# Fitting a helical minibinder to the loops of a cupin domain

The site posed a mixed chemical problem. It consisted mostly of loops, where proline and aromatic rings lay among charged side chains and exposed backbone groups. A binder had to cover the nonpolar surfaces without leaving nearby polar groups short of water or a partner.

The target was an (S)-ureidoglycine aminohydrolase cupin domain-containing protein from Gammaproteobacteria, and a 93-residue minibinder met it with two helices. All structures and effects were computed rather than measured, with each outcome drawn from comparing predicted interfaces.

Target sequence: MKLVETQDVNAYEPPAHFGVSCVKIQGEETGLTKFWQGLSTFEADGGADWQYGAGTFGAETEKTYFVVEGEITVENEAGEQFVAGPQASISMLPNEKRKMWVSGGSKAVVLVTITAPNA

Starting binder, the first incumbent: GTLTRKERNALYKVLEESIEKALAQGKSEAEIAFIREADKIVYQAFNNKIPIALEDAEAILEGVEEVMNGDLDEETQEEVEDLLEEVKEREEQ

In silico complex, binder last:
């Protein structure tokens, strides 16, 4: 059992992301083997471009966003858009190519939970 | 030198798009193994904060062109060419 504070954890830089500061809050360093969690603080113009199309590295992961603050929109390859405010959660299934952006006009804080990709 | 964050994102995008286009065109896993390995390396370099050297990015982009051999769509091909030109320019500085 490990308690962490966000100021005491390692930053990371996820691919395709812009206008965001990301930290890993739980994962291998805290003893988890099946998934990890990050906390992403997006500027008002921040987001993530397309990721996780079929065949790409990491495409088989399961991922959720839980919105702590602000508002984000997630769009899938079919063009469906899901607007999420505080306390909303979005699931992203394997091979679901998607992008997201901050859509509330102010910063957003998002808890990310994602399965560990196989080696 | 090493890639900027913007350039790393552009390289990642090209790799992801190339894999998707190649698979949609019926290329096998073996035919695109180079591109898939590069995608994994770039993804892990982001997550582990490992810089990507300009010469490595050049080699990856040239390898994408070799594997795809004209089979990329116009938009993706332009993205590859634009990034490759930018990388070569920065290598000369």

## 1. Y12M

The predicted binding call for Y12M was a loss. On helix 1, binder Tyr12 had rested against target Pro15, Ala16 and Gln51 and hydrogen-bonded to Gln51. Methionine kept only the Pro15 contact, probably because it offered neither a broad ring nor a hydroxyl. The start remained the incumbent.

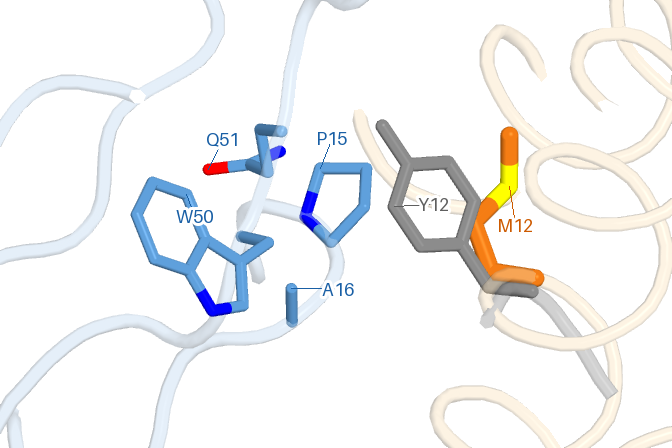
Y12M beside target Pro15, Ala16 and Gln51, with the old side chain gray, the new one orange and target residues blue. In every panel, a dashed line is a polar contact in that particular model; the text follows the consensus of the predictions, so the two can differ.

## 2. R8K+L23I

Note on R8K+L23I: modelled binding stayed put. Binder Arg8, on helix 1, had formed a salt bridge with target Glu13, which the shorter lysine only grazed. Isoleucine at binder position 23, like leucine, hardly reached target Ala54 and Gly55. A new hydrogen bond from binder Arg5 to the target's His17 backbone may have offset the lost bridge. Neither mutation was kept.

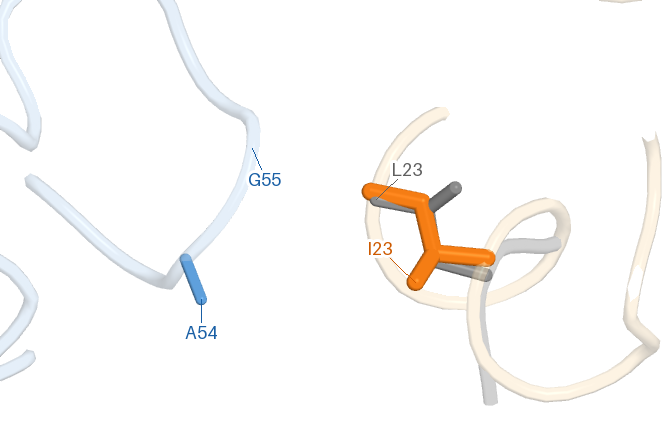
L23I near target Ala54 and Gly55.

## 3. F46R

Per the model, F46R probably impaired recognition severely, and it was dropped. Binder Phe46, on helix 2, had covered target Glu13, Pro14 and Pro15. The arginine design could not be placed reliably, so its contacts were unknown. A charged group may have been costly to bury against two proline rings.

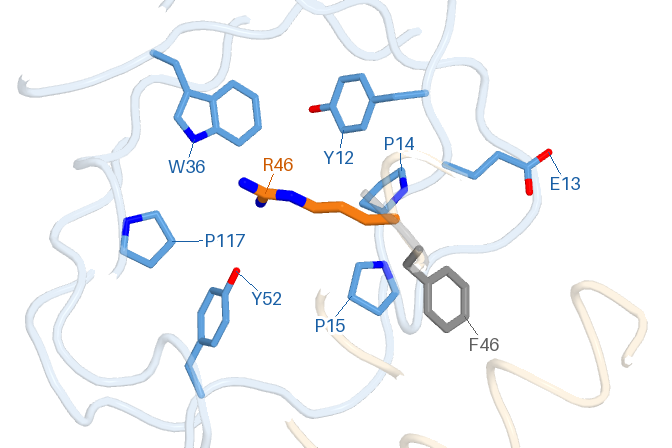
F46R with target Glu13, Pro14, Pro15 and their neighbours.

## 4. Y43T

For Y43T, the computed binding call was no appreciable change. Binder Tyr43, on helix 2, had touched target Pro15, Tyr52 and Phe57 and hydrogen-bonded to Tyr52. The smaller threonine reached only Phe57, but binder Glu16 gained a hydrogen bond to target Thr56, possibly compensating. The incumbent kept its tyrosine.

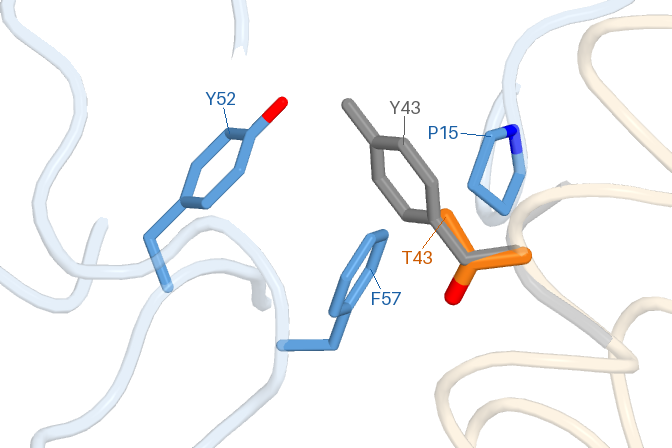
Y43T among target Pro15, Tyr52 and Phe57.

## 5. R36Q

Note on R36Q: predicted binding went up. At this helix 2 position, both arginine and glutamine hydrogen-bonded to the backbone of target Gly55, so the contacts did not explain the gain. A neutral amide may have supplied the bond at a lower cost in shed water. This design became the incumbent.

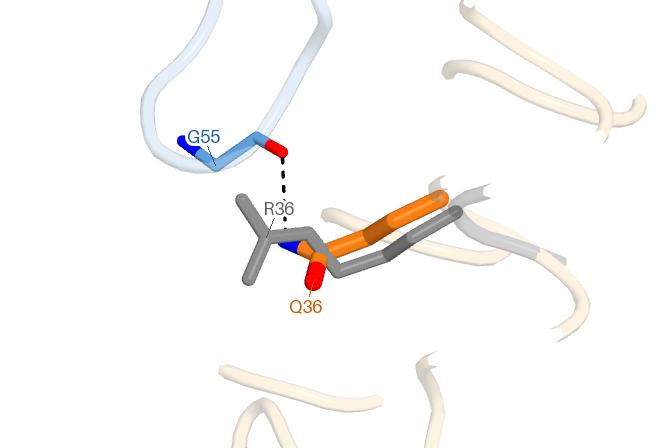
R36Q beside target Gly55.

## 6. K40F+Y43F

The model indicated that K40F+Y43F probably impaired recognition. On helix 2, binder Phe40 lay against target Phe57, as lysine had. Binder Phe43 retained the contacts with target Pro15, Tyr52 and Phe57 but lacked the hydroxyl that had bonded to Tyr52. This pair alone could not show which mutation was responsible, and both were set aside.

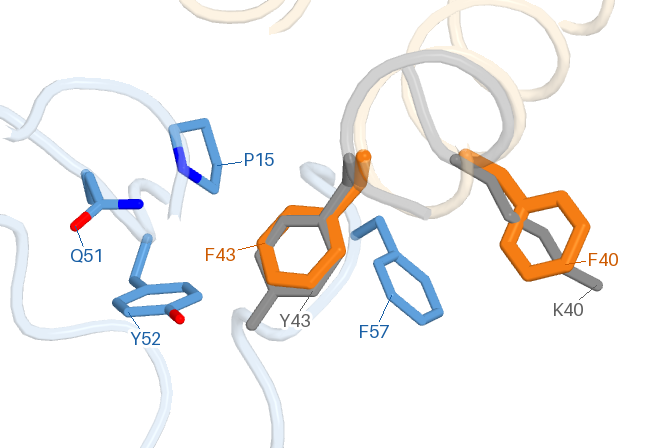
K40F+Y43F with target Pro15, Gln51, Tyr52 and Phe57.

## 7. F46S+N47M

The predicted binding call for F46S+N47M was a gain. On helix 2, binder Ser46 kept only target Pro15 among phenylalanine's partners. Next door, binder Asn47 had merely skimmed the surface, whereas methionine settled against target Tyr12, Pro14, Pro15 and Trp36. Binder Asn9 also gained a hydrogen bond to the target's His17 backbone.

A flexible nonpolar chain plausibly suited this cluster of rings, and serine may have made room, though neither mutation was tested alone. Both joined R36Q in the incumbent.

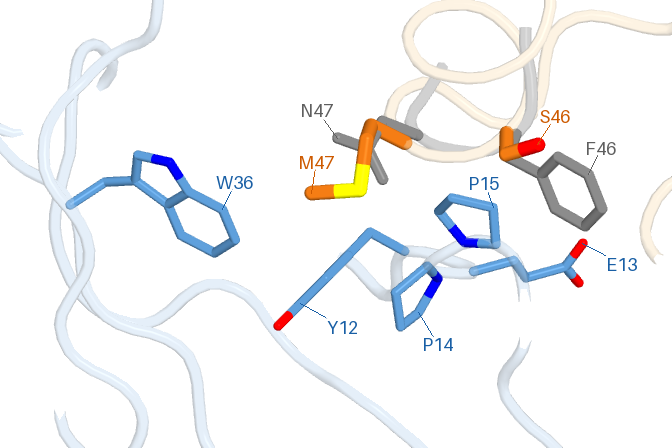
F46S+N47M with target Tyr12, Glu13, Pro14, Pro15 and Trp36.

## 8. N9L+K40I

Note on N9L+K40I: expected binding went down. On helix 1, binder Asn9 had hydrogen-bonded to the backbone of target Ala16 and His17. Leucine still touched Ala16 but had no amide to make those bonds, while binder Ile40 preserved the contact with target Phe57. The missing bonds were a plausible cause, although K40I could have contributed. The incumbent stood.

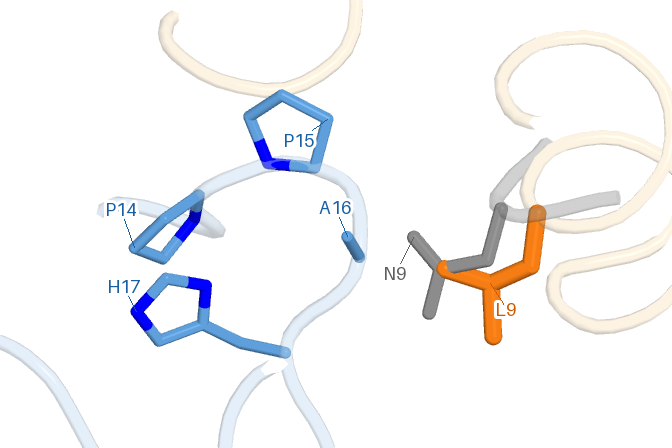
N9L beside target Pro14, Pro15, Ala16 and His17.

## 9. L23T+Y43I

Per the model, L23T+Y43I probably weakened recognition, and the pair was discarded. Binder position 23 stayed peripheral. Binder Ile43 touched target Pro15 and Phe57 but lost Tyr52, while binder Gln44 and Met47 lost their contacts with target Phe57 and Pro15, respectively. Since Y43T had given up the Tyr52 contact without penalty, the disturbed neighbours seemed a likelier explanation.

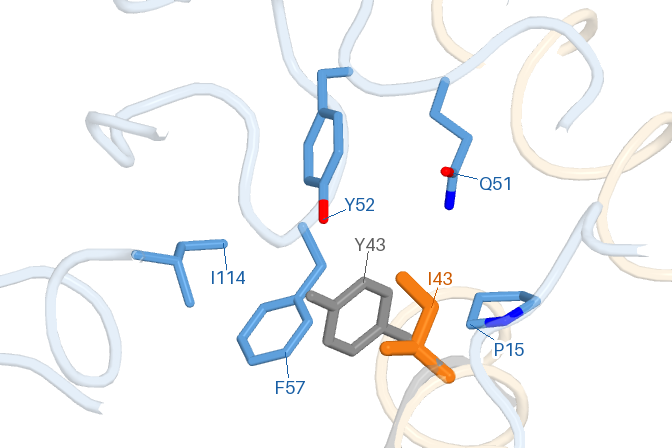
Y43I among target Pro15, Gln51, Tyr52 and Phe57.

## 10. K40R

The modelled binding call for K40R was essentially no change. Arginine lay against target Phe57 just as lysine had, consistent with both offering a long hydrocarbon stem and a positive tip. The incumbent retained lysine.

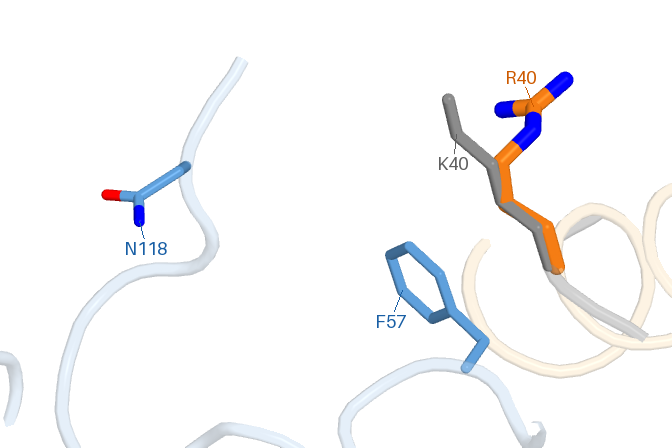
K40R near target Phe57 and Asn118.

## 11. E20K+K49G

Note on E20K+K49G: computed binding fell. On helix 1, binder Glu20 had formed a salt bridge with target Lys97 while sitting near the like-charged target Glu77. Lysine reversed the arrangement, trading one attraction and repulsion for another.

In a binder loop, glycine removed Lys49's contacts with target Tyr12 and Glu13. The binder's own Tyr12 also lost its hydrogen bond to target Gln51. These losses may have outweighed a new bridge from binder Glu17 to target Lys97. Neither mutation was carried forward.

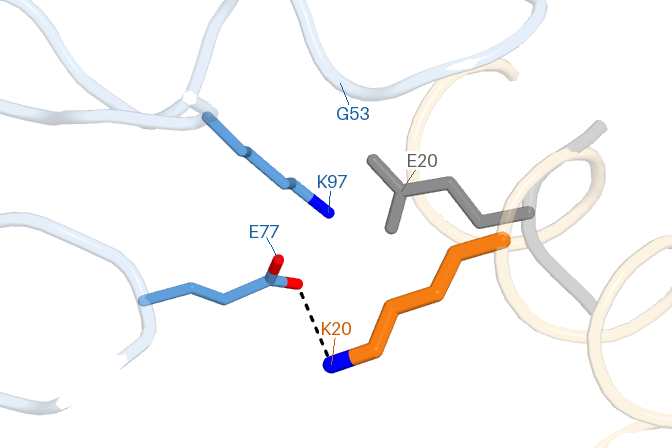
E20K with target Gly53, Glu77 and Lys97.

## 12. Y43F

According to the model, Y43F probably left recognition intact. The ring still met target Pro15, Tyr52 and Phe57, so the lost hydrogen bond to Tyr52 appeared dispensable. That cast suspicion on K40F in design 6, although the incumbent had changed since then. Binder Tyr43 stayed.

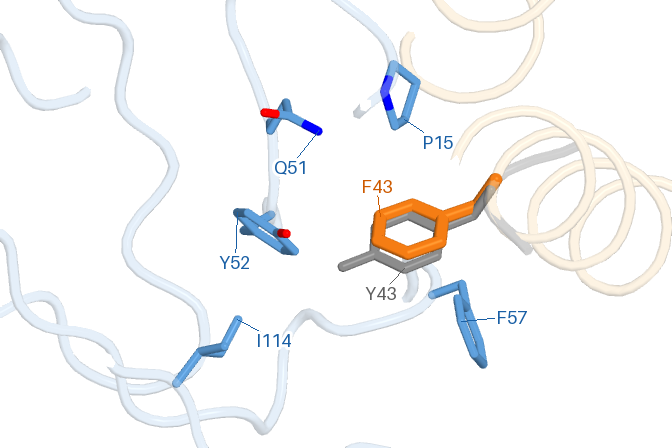
Y43F among target Pro15, Gln51, Tyr52 and Phe57.

## 13. N9Q

The predicted binding call for N9Q was about even. The longer amide kept the hydrogen bond to the target's His17 backbone but lost its hold on Ala16. New bonds from binder Arg5, Ser46 and Met47 to the target backbone may have made up the difference. The incumbent was unchanged.

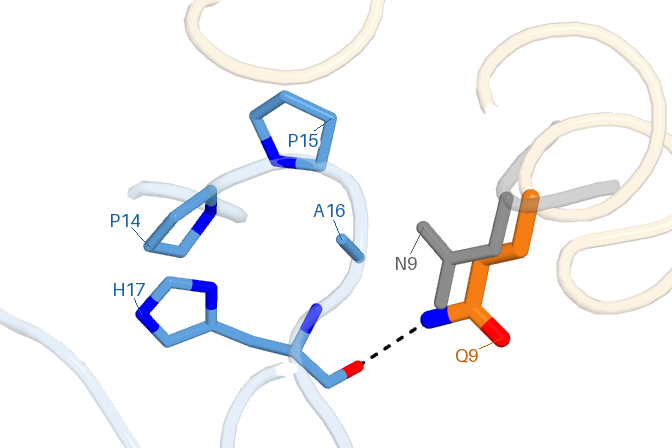
N9Q beside target Pro14, Pro15, Ala16 and His17.

## 14. Y43R

Note on Y43R: modelled binding went down sharply. Arginine touched target Pro15 and Phe57 but not Tyr52, and binder Tyr12 lost both its packing and its hydrogen bond with target Gln51. Because threonine and phenylalanine had been tolerated, the likely trouble was a long, charged side chain disturbing a largely nonpolar patch. The mutation was rejected.

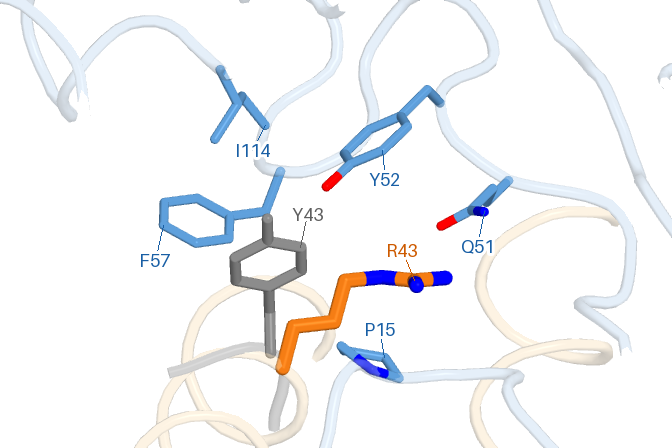
Y43R among target Pro15, Gln51, Tyr52 and Phe57.

## 15. N9V+I19N

Per the model, N9V+I19N probably impaired recognition greatly. Binder Val9 only brushed the target, forfeiting the backbone bonds to its Ala16 and His17. Farther along helix 1, binder Ile19 had covered target Gly55 and Thr56, whereas asparagine reached only Thr56. Losing polar bonds and nonpolar cover together may have compounded the damage, but their shares were unresolved. The incumbent held.

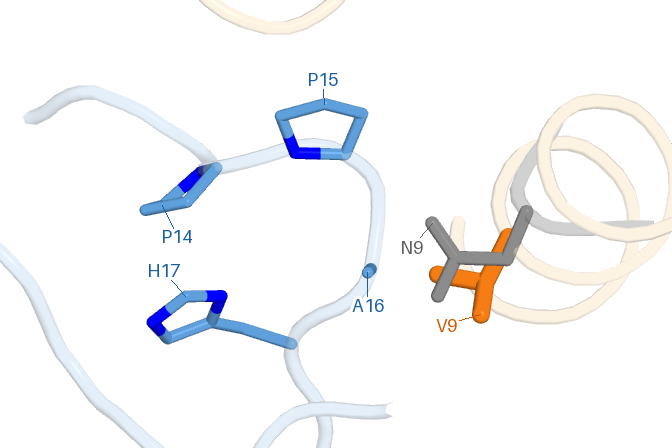
N9V beside target Pro14, Pro15, Ala16 and His17.

## 16. E16Q

The computed binding call for E16Q was a gain. Glutamate and glutamine at this helix 1 position both rested on target Thr56, leaving no obvious explanation in the contacts. A neutral side chain may have been easier to bury partly there. The mutation was kept.

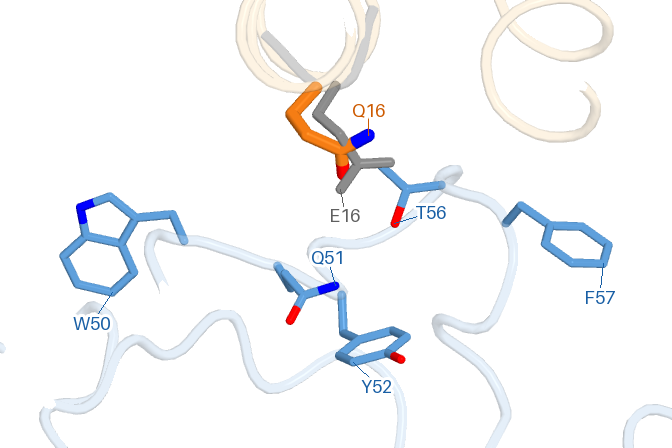
E16Q with target Trp50, Gln51, Tyr52, Thr56 and Phe57.

## The final design

The best design overall was R36Q+F46S+N47M+E16Q, whose confidently predicted interface ranked far above that of the start.

Final sequence: GTLTRKERNALYKVLQESIEKALAQGKSEAEIAFIQEADKIVYQASMNKIPIALEDAEAILEGVEEVMNGDLDEETQEEVEDLLEEVKEREEQ

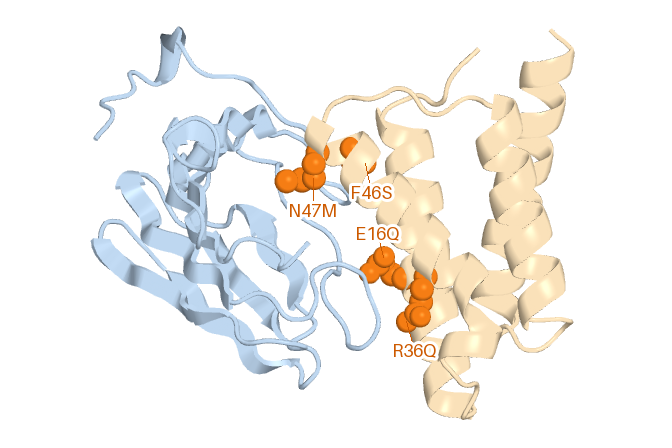
The whole final complex, with the target pale blue, the binder pale orange and side chains that differ from the start as orange spheres.

## What this target wants from a binder

The predictions favored uncharged cover over the target's rings. Binder Tyr12 spanned target Pro15, Ala16 and Gln51, while binder Met47, paired with a small Ser46, reached target Tyr12, Pro14, Pro15 and Trp36. Binder position 43, facing target Phe57, accepted tyrosine or phenylalanine and, in the starting background, threonine.

Along the target's loops, the predictions favored neutral amides: asparagine or glutamine at binder position 9 for the His17 backbone, glutamine at 36 for the Gly55 backbone, and glutamine at 16 against Thr56. Lysine and arginine served about equally at binder position 40. The best design also retained Ile19, Glu20 and Lys49, though these were varied only in paired mutations.

The clearest things to avoid were arginine at binder position 43 or 46 and methionine in place of binder Tyr12. More tentatively, because the evidence came from pairs, the predictions disfavored nonpolar replacements at binder positions 9 and 40.